Designing a helical minibinder against a HicB-like antitoxin domain

A binder for this site has to cover exposed aromatic and aliphatic side chains while accommodating the acidic residues around them, whose charges are costly to take out of water. The target is a HicB-like antitoxin domain-containing protein from Enterobacterales.

Target sequence: MRYPVFVFMTKSGTYDGYFVDAIGCFFAGDTFDEALRDAELSFKQYMEVLAEDGGHTPAPSDEAACIDDPRLAQDNGVLAFVEIVHQA

The starting design is a 90-residue minibinder that meets the target with its second and third helices: QSLLERLDEEEEAIIEEIERLLEQLEELAEKFADKNPKLGRRFKKAFNFFQRELDEARESGEDPKEFEELIEQLEKILKFFKKLFKRYDR

Folding the sequences together gives this model.
Amino acid sequence: MRYPVFVFMTKSGTYDGYFVDAIGCFFAGDTFDEALRDAELSFKQYMEVLAEDGGHTPAPSDEAACIDDPRLAQDNGVLAFVEIVHQA
Amino acid sequence: QSLLERLDEEEEAIIEEIERLLEQLEELAEKFADKNPKLGRRFKKAFNFFQRELDEARESGEDPKEFEELIEQLEKILKFFKKLFKRYDR
């Protein structure tokens, strides 16, 4: 499944961001690609904690739901997608 | 006692609760700063994000539901981070 993320460049030139559909699932990296790899790891950790509480993995929003989100434009962010592979 | 004074008191109490939750998030970020710097950065980014959300909600000043939603989000995030803390506190 592809999950939308918002990614922002910091003042120091590193990258951080969060998952649109997962409250508290933040990530960071020194490059854009490192940030996206950290996003995958962060989401896997998020899902493990949700499963312990009997929670369900959130459904991903599509591009149309995200493109007009004011949080994206507010800091000149980039919409990207992270491929998450999980068992049904 | 006027209705407006009661609403102001309730709003202040909600903001104080949000600030208390933000302090807990900042404490987690500080605890991980040296031991697990990558996880510490995630907690610090979360703190900055929610501090900004609080500041923006106070500047708009028009919808107390925004503050209640912020409390719910912060409680979920603190629960998640505390569980991560237990996994990485070795």

All structures and binding effects here are predicted by a model, and none comes from an experiment. Each candidate alters the working design, meaning the best binder so far, and its changes are kept only where stated.

1. Arg42Thr and Lys83Arg alter the binder's salt bridges to target Asp38 and Asp53. Arg42 also contacts target Phe26, Ser42 and Gln45. Predicted affinity stays about the same. Thr42 only grazes target Gly24 and Arg83 has no stable partner, but the binder docks differently, so this says little about the value of the original bridges.

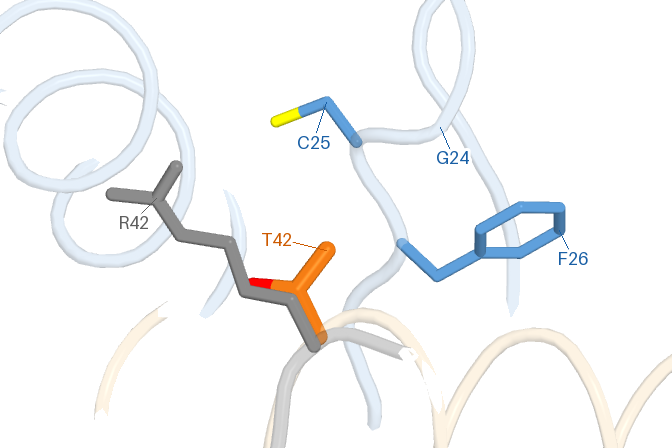
Arg42Thr near target Gly24 and Phe26, with the old binder laid onto the new pose, the old side chain gray, the new one orange and target residues blue. Dashes in these pictures mark polar contacts in a single prediction; the text counts only contacts that most of the models share.

2. Phe49Tyr, Glu56Val, Ile77Tyr and Phe81Tyr come together. Phe49 rests on target Tyr18 and Phe26, Glu56 hydrogen-bonds to target Gln74, Ile77 covers target Ile23 and Gly24, and Phe81 makes marginal contact. The modelled interaction is essentially unchanged. Tyr49 adds a hydrogen bond to target Arg71, Val56 loses contact and Tyr77 shifts toward target Phe26, so gains and losses may cancel.

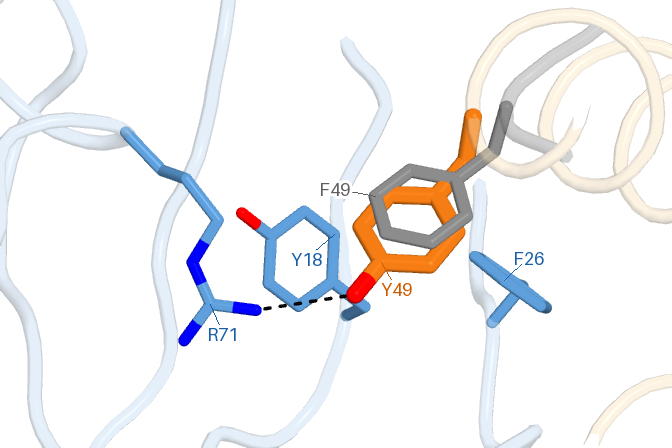
Phe49Tyr beside target Tyr18, Phe26 and Arg71.

3. Phe49Tyr and Glu56Ala revisit the ring beside target Tyr18 and the hydrogen bond to target Gln74. Again, predicted affinity holds level. Tyr49 bonds to target Arg71 while Ala56 reaches nothing, plausibly an even trade.

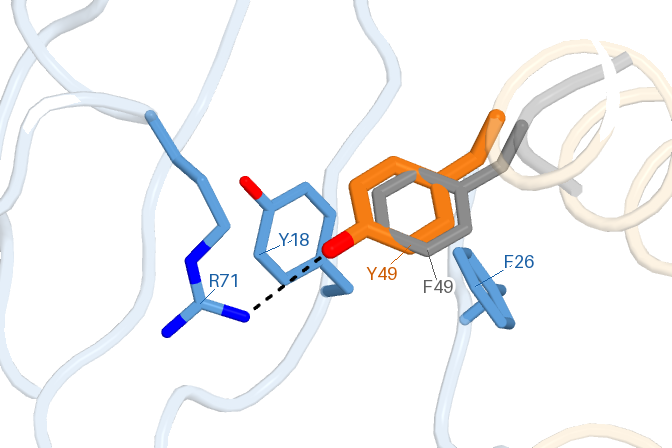
Phe49Tyr with target Tyr18, Phe26 and Arg71 around it.

4. Ile77Val and Phe81Met change the residue covering target Ile23 and Gly24 and a ring that skims target Gly24 and Phe26. The pair is expected neither to help nor to hurt. Val77 retains only target Gly24 and Met81 has no lasting contact, suggesting that the lost contacts matter little.

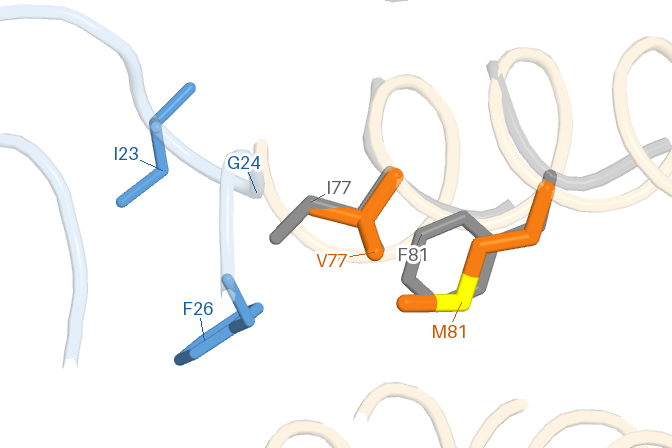
Ile77Val and Phe81Met near target Ile23, Gly24 and Phe26.

5. Lys45Glu reverses a charge paired with target Asp16, and Phe50Tyr adds a hydroxyl to a ring against target Phe26. The modelled interaction gets stronger, and this becomes the working design. Despite lying near the like-charged Asp16, Glu45 touches target Phe26 and hydrogen-bonds to the backbone of target Gly17. Tyr50 keeps its ring contact, and binder Arg41 gains hydrogen bonds to target Thr14 and the Gly29 backbone. These additions may outweigh the lost bridge.

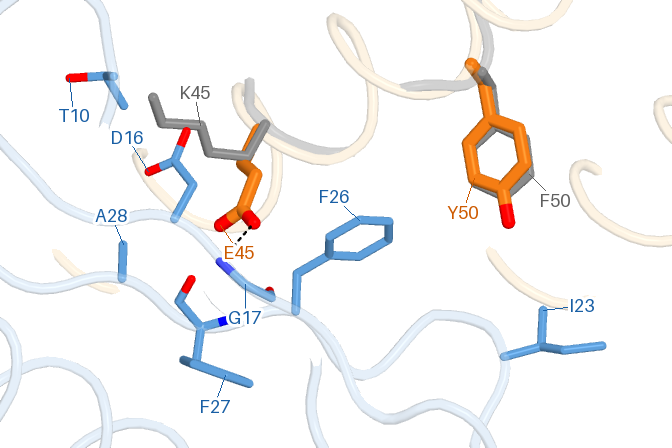
Lys45Glu and Phe50Tyr with target Asp16, Gly17 and Phe26.

6. Gln73Trp enlarges a residue touching target Ile23, while Lys83His replaces one that lies along target Val49 and pairs with target Asp53. Predicted affinity decreases sharply. The model cannot place the binder reliably, so added bulk and lost charge are only possible causes.

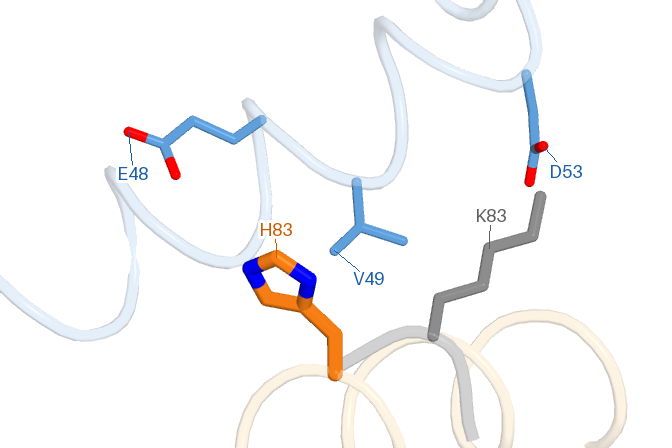
Lys83His near target Glu48, Val49 and Asp53.

7. Lys38Arg, Phe49Gly, Gln73Glu and Tyr88Ile alter contacts with target Asp38, the Tyr18 and Phe26 rings, Ile23 and Gln45, respectively. This is expected to be a much weaker binder. No trustworthy docking emerges. Glycine removes a side chain and tends to destabilize helices, which makes it a suspect, but its effect is not isolated.

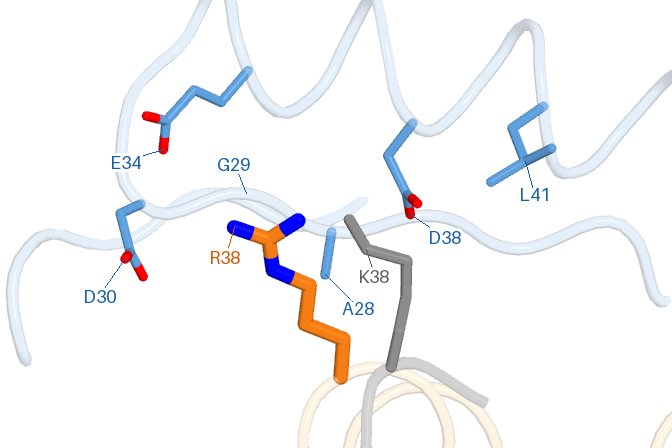
Lys38Arg near target Glu34, Asp38 and Leu41.

8. Glu45Ala trims the acid beside target Asp16, Gly17 and Phe26, and Ile77Ser shrinks the residue over target Ile23 and Gly24. Predicted affinity increases, and both changes carry forward. Ala45 still touches target Asp16 and Phe26, while Ser77 makes only glancing contact and binder Lys76 now meets target Ile23. Relief of charge repulsion is a likely contributor, even at the cost of the backbone hydrogen bond.

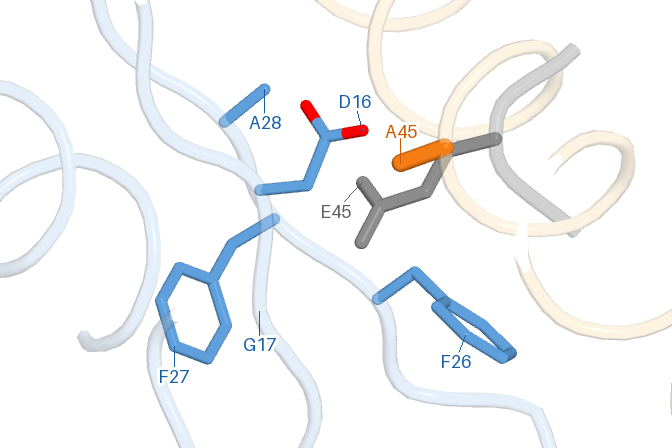
Glu45Ala beside target Asp16, Gly17 and Phe26.

9. Ala46Glu changes a small residue against target Phe26, and Phe80Tyr modifies the ring among target Gly24, Tyr46 and Val49. Together they are expected to hurt. Both new residues keep those partners, but binder Phe81 loses contact with target Gly24 and Phe26. Polar groups may be poorly accommodated on these nonpolar surfaces.

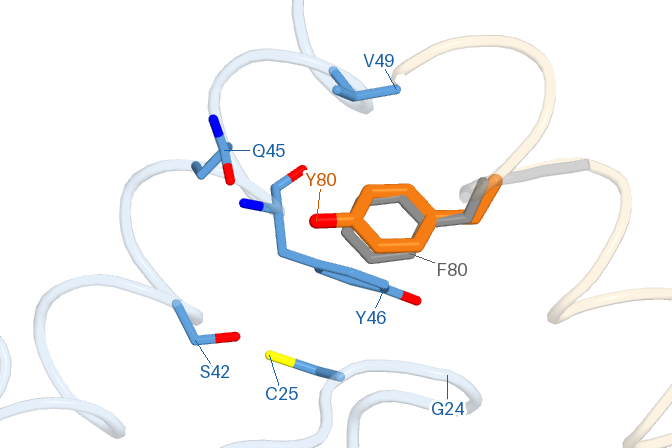
Phe80Tyr among target Gly24, Tyr46 and Val49.

10. Ala46Arg replaces the same alanine on target Phe26, and Leu84Asn replaces a leucine that brushes target Gln45 and Val49. The modelled interaction gets much weaker. Arg46 hydrogen-bonds to the backbone of target Gly24 and Asn84 meets target Val49, yet binder Phe80, Phe81 and Lys83 each lose contacts. The long arginine may disturb the fit of the neighboring helix.

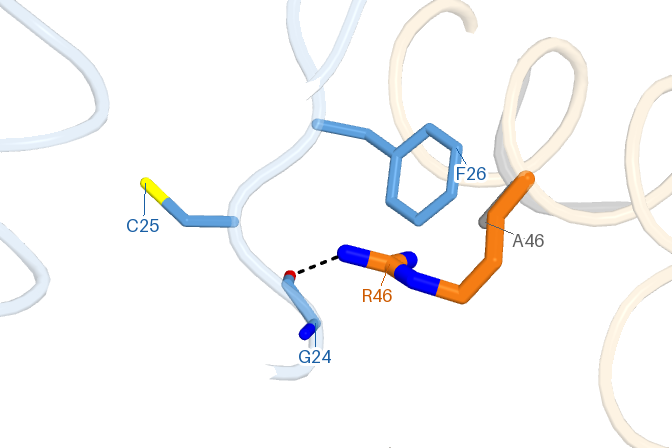
Ala46Arg beside target Gly24, Cys25 and Phe26.

11. This candidate combines Lys38Arg, Ala45Ile, Glu56Ser and Arg87Pro. Lys38 now only grazes target Asp38, Ala45 touches target Asp16 and Phe26, Glu56 bonds to target Gln74, and Arg87 bridges to target Glu48 and Glu52. Predicted affinity decreases. Arg38 pairs with target Asp38 and Ile45 keeps the alanine's partners, but Ser56 and Pro87 disengage. Losing salt bridges and putting proline in a helix probably cost more than is gained.

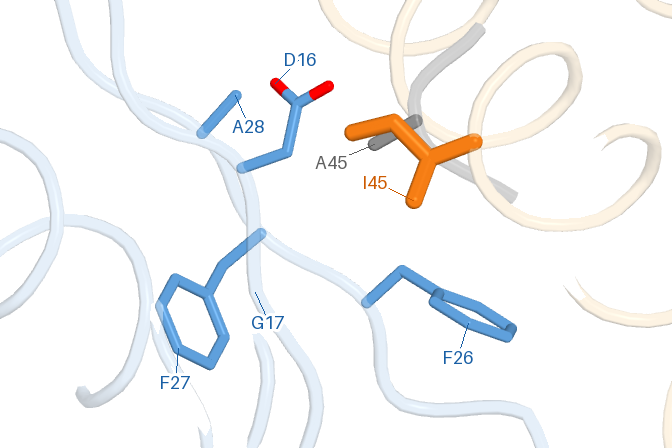
Ala45Ile beside target Asp16 and Phe26.

12. Tyr50Phe restores the original ring against target Phe26, and Phe80Val shrinks the residue among target Gly24, Tyr46 and Val49. There is little change in predicted affinity. Phe50 keeps its contact, Val80 retains only target Tyr46, and binder Leu84 settles against target Gln45. Neither the hydroxyl at binder position 50 nor the ring at 80 appears essential.

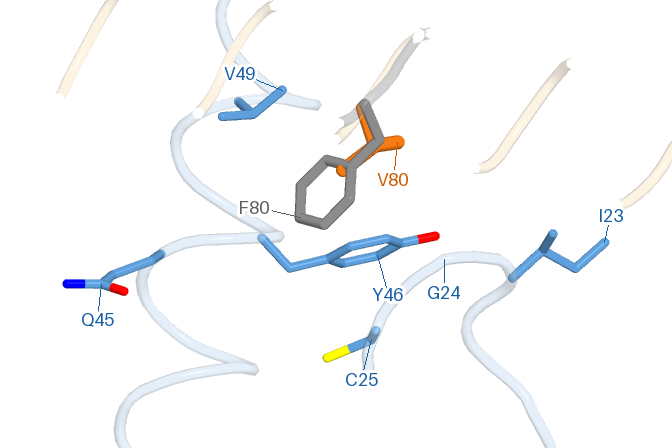
Phe80Val near target Gly24, Tyr46 and Val49.

13. Arg41Val, Arg42Gln, Arg87Lys and Tyr88Gln replace arginines paired with target Asp30, Asp38, Glu48 and Glu52, plus a tyrosine against target Gln45. The result is expected to be a weaker binder. Val41 touches target Ala28, Gln42 hydrogen-bonds to target Asp38, Lys87 bridges only to target Glu52, and Gln88 makes scant contact. Poorer pairing with the acidic surface is the likely cost.

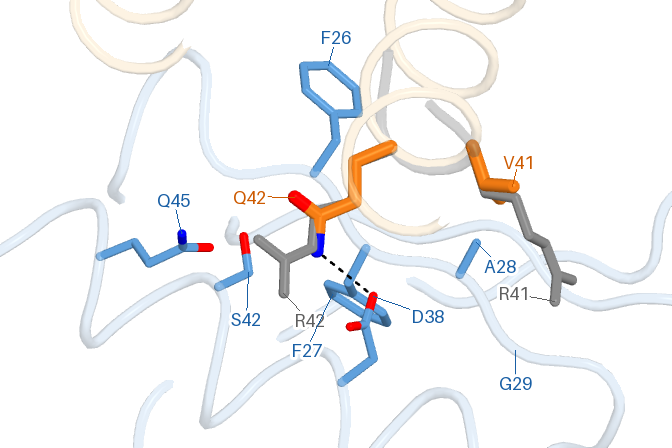
Arg42Gln and Arg41Val near target Phe26, Ala28 and Asp38.

14. Lys38Arg, Leu39Thr, Phe49Asn and Leu84Ile are next. Phe49 contacts target Tyr18, Phe26 and Arg71, whereas the lysine merely skims target Asp38 and both leucines skim target Gln45. The set is expected to help and joins the working design. Arg38 lies against target Asp38 and forms a salt bridge, Asn49 still meets both target rings, Ile84 rests on target Gln45, and Thr39 stays peripheral. The bridge may contribute, although Lys38Arg also appears in candidates 7 and 11 and cannot take sole credit.

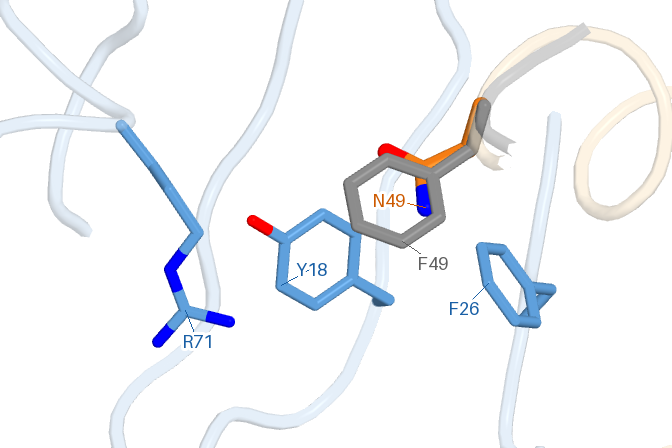
Phe49Asn beside target Tyr18, Phe26 and Arg71.

15. Asn36Ser, in a loop, and Asp89Leu, at the end of the third helix, change residues with no consistent target partner. The modelled interaction stays much as it was. Neither replacement engages the target, which probably explains this, although binder Tyr88 loses its hydrogen bond to target Gln45.

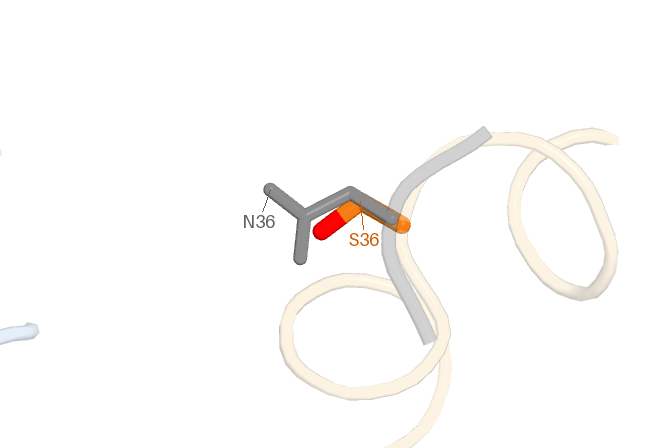
Asn36Ser, with no target residue close enough to draw.

16. Arg41Tyr, Ala45Arg, Tyr50Thr and Phe81Gln come as a set. Arg41 spans target Ala28, Gly29 and Asp30, Ala45 and Tyr50 both touch target Phe26, and Phe81 meets target Gly24. Predicted affinity decreases steeply. With no dependable placement of the binder, contacts cannot explain the loss, though the changes plausibly disrupt charge pairing and the fit around Phe26 at once.

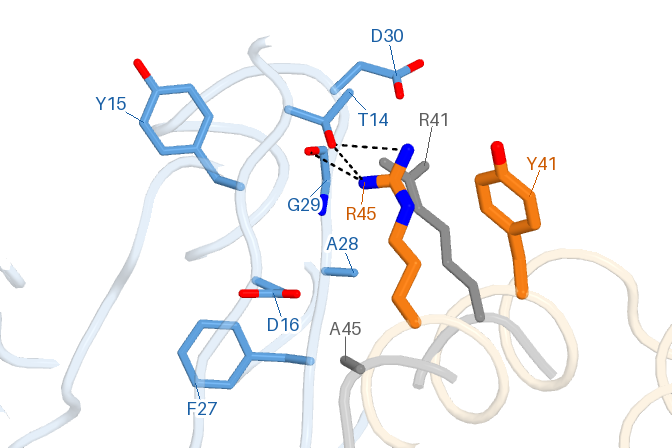
Ala45Arg and Arg41Tyr near target Asp16, Ala28, Gly29 and Asp30.

17. Tyr50Ile replaces the ring against target Phe26, and Arg52Tyr replaces the salt-bridge partner of target Asp75. The modelled interaction gets weaker. Ile50 no longer engages the target, while Tyr52 leans on target Gln74. Either the lost ring contact or the lost bridge could be responsible.

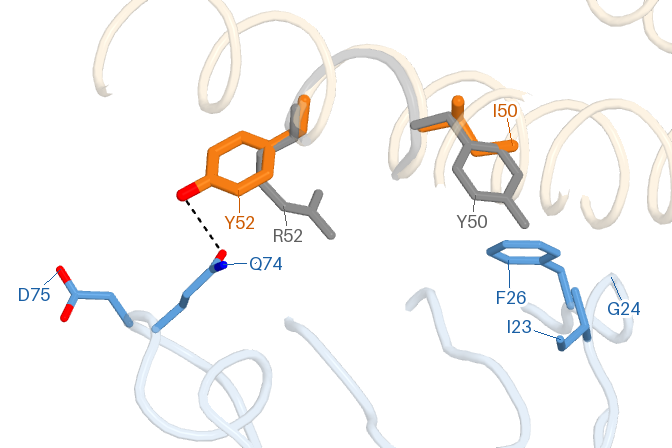
Arg52Tyr and Tyr50Ile with target Phe26, Gln74 and Asp75.

18. Ala46Pro and Ile84Met change the residues against target Phe26 and Gln45, respectively. They are expected to hurt considerably. Pro46 keeps its contact and Met84 adds target Val49, but binder Arg38 loses its bridge to target Asp38. Proline lacks the backbone NH that a helix uses for hydrogen bonding, so it may distort the second helix.

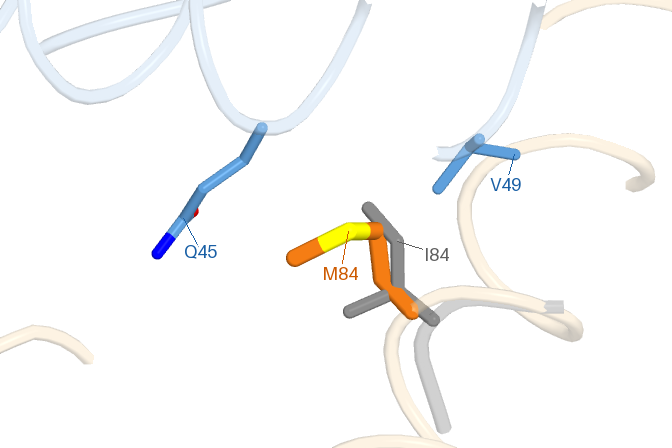
Ile84Met beside target Gln45 and Val49.

19. Asn49Val changes the residue on target Tyr18 and Phe26, and Arg52Ala shortens the partner of target Asp75. Predicted affinity is about unchanged. Val49 keeps both ring contacts, while Ala52 hardly reaches the target. Unless valine compensates, the bridge is dispensable, which points toward Tyr50Ile as the cost in candidate 17.

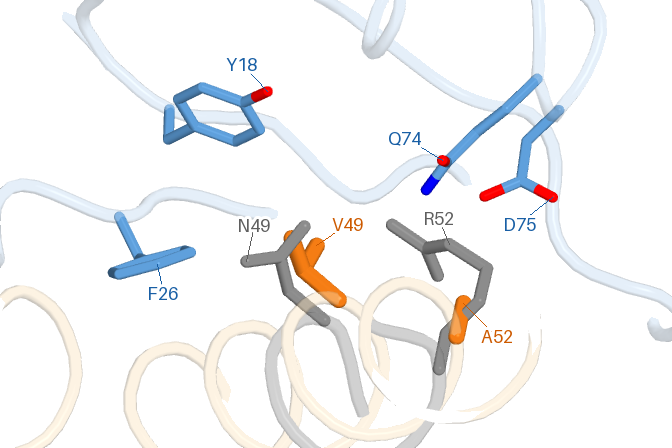
Asn49Val and Arg52Ala with target Tyr18, Phe26, Gln74 and Asp75.

The best design overall is candidate 14: QSLLERLDEEEEAIIEEIERLLEQLEELAEKFADKNPRTGRRFKAAFNNYQRELDEARESGEDPKEFEELIEQLEKSLKFFKKIFKRYDR

It differs from the start by Lys38Arg, Leu39Thr, Lys45Ala, Phe49Asn, Phe50Tyr, Ile77Ser and Leu84Ile. Its interface is modelled with confidence, and it is expected to be a much stronger binder than the starting design.

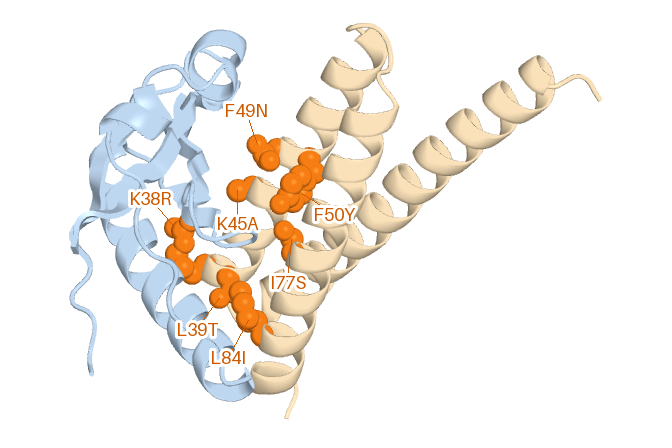
The final complex, with the target pale blue, the binder pale orange and side chains that differ from the start as orange spheres.

For this target, the predictions favor a close fit around its Phe26, bordered by positive charges. Since changes always come in groups, the preferences at single positions are inferences. Alanine suits binder positions 45 and 46, and an aromatic ring, Phe or Tyr, suits 50. Binder position 49 is more permissive, with Phe, Tyr, Asn and Val all reaching target Tyr18 and Phe26.

Around that center, the favored design pairs binder Arg38 and Arg42 with target Asp38, Arg41 with target Asp30, Lys83 with target Asp53, and Arg87 with target Glu48 and Glu52. Nonpolar side chains at binder positions 80 and 84 cover the target helix from Gln45 to Val49, while binder positions 52, 56 and 77 appear less demanding. The predictions argue against long charged residues at binder position 46, losing the ring at 50, removing several salt bridges together, and putting proline or glycine in the contacting helices.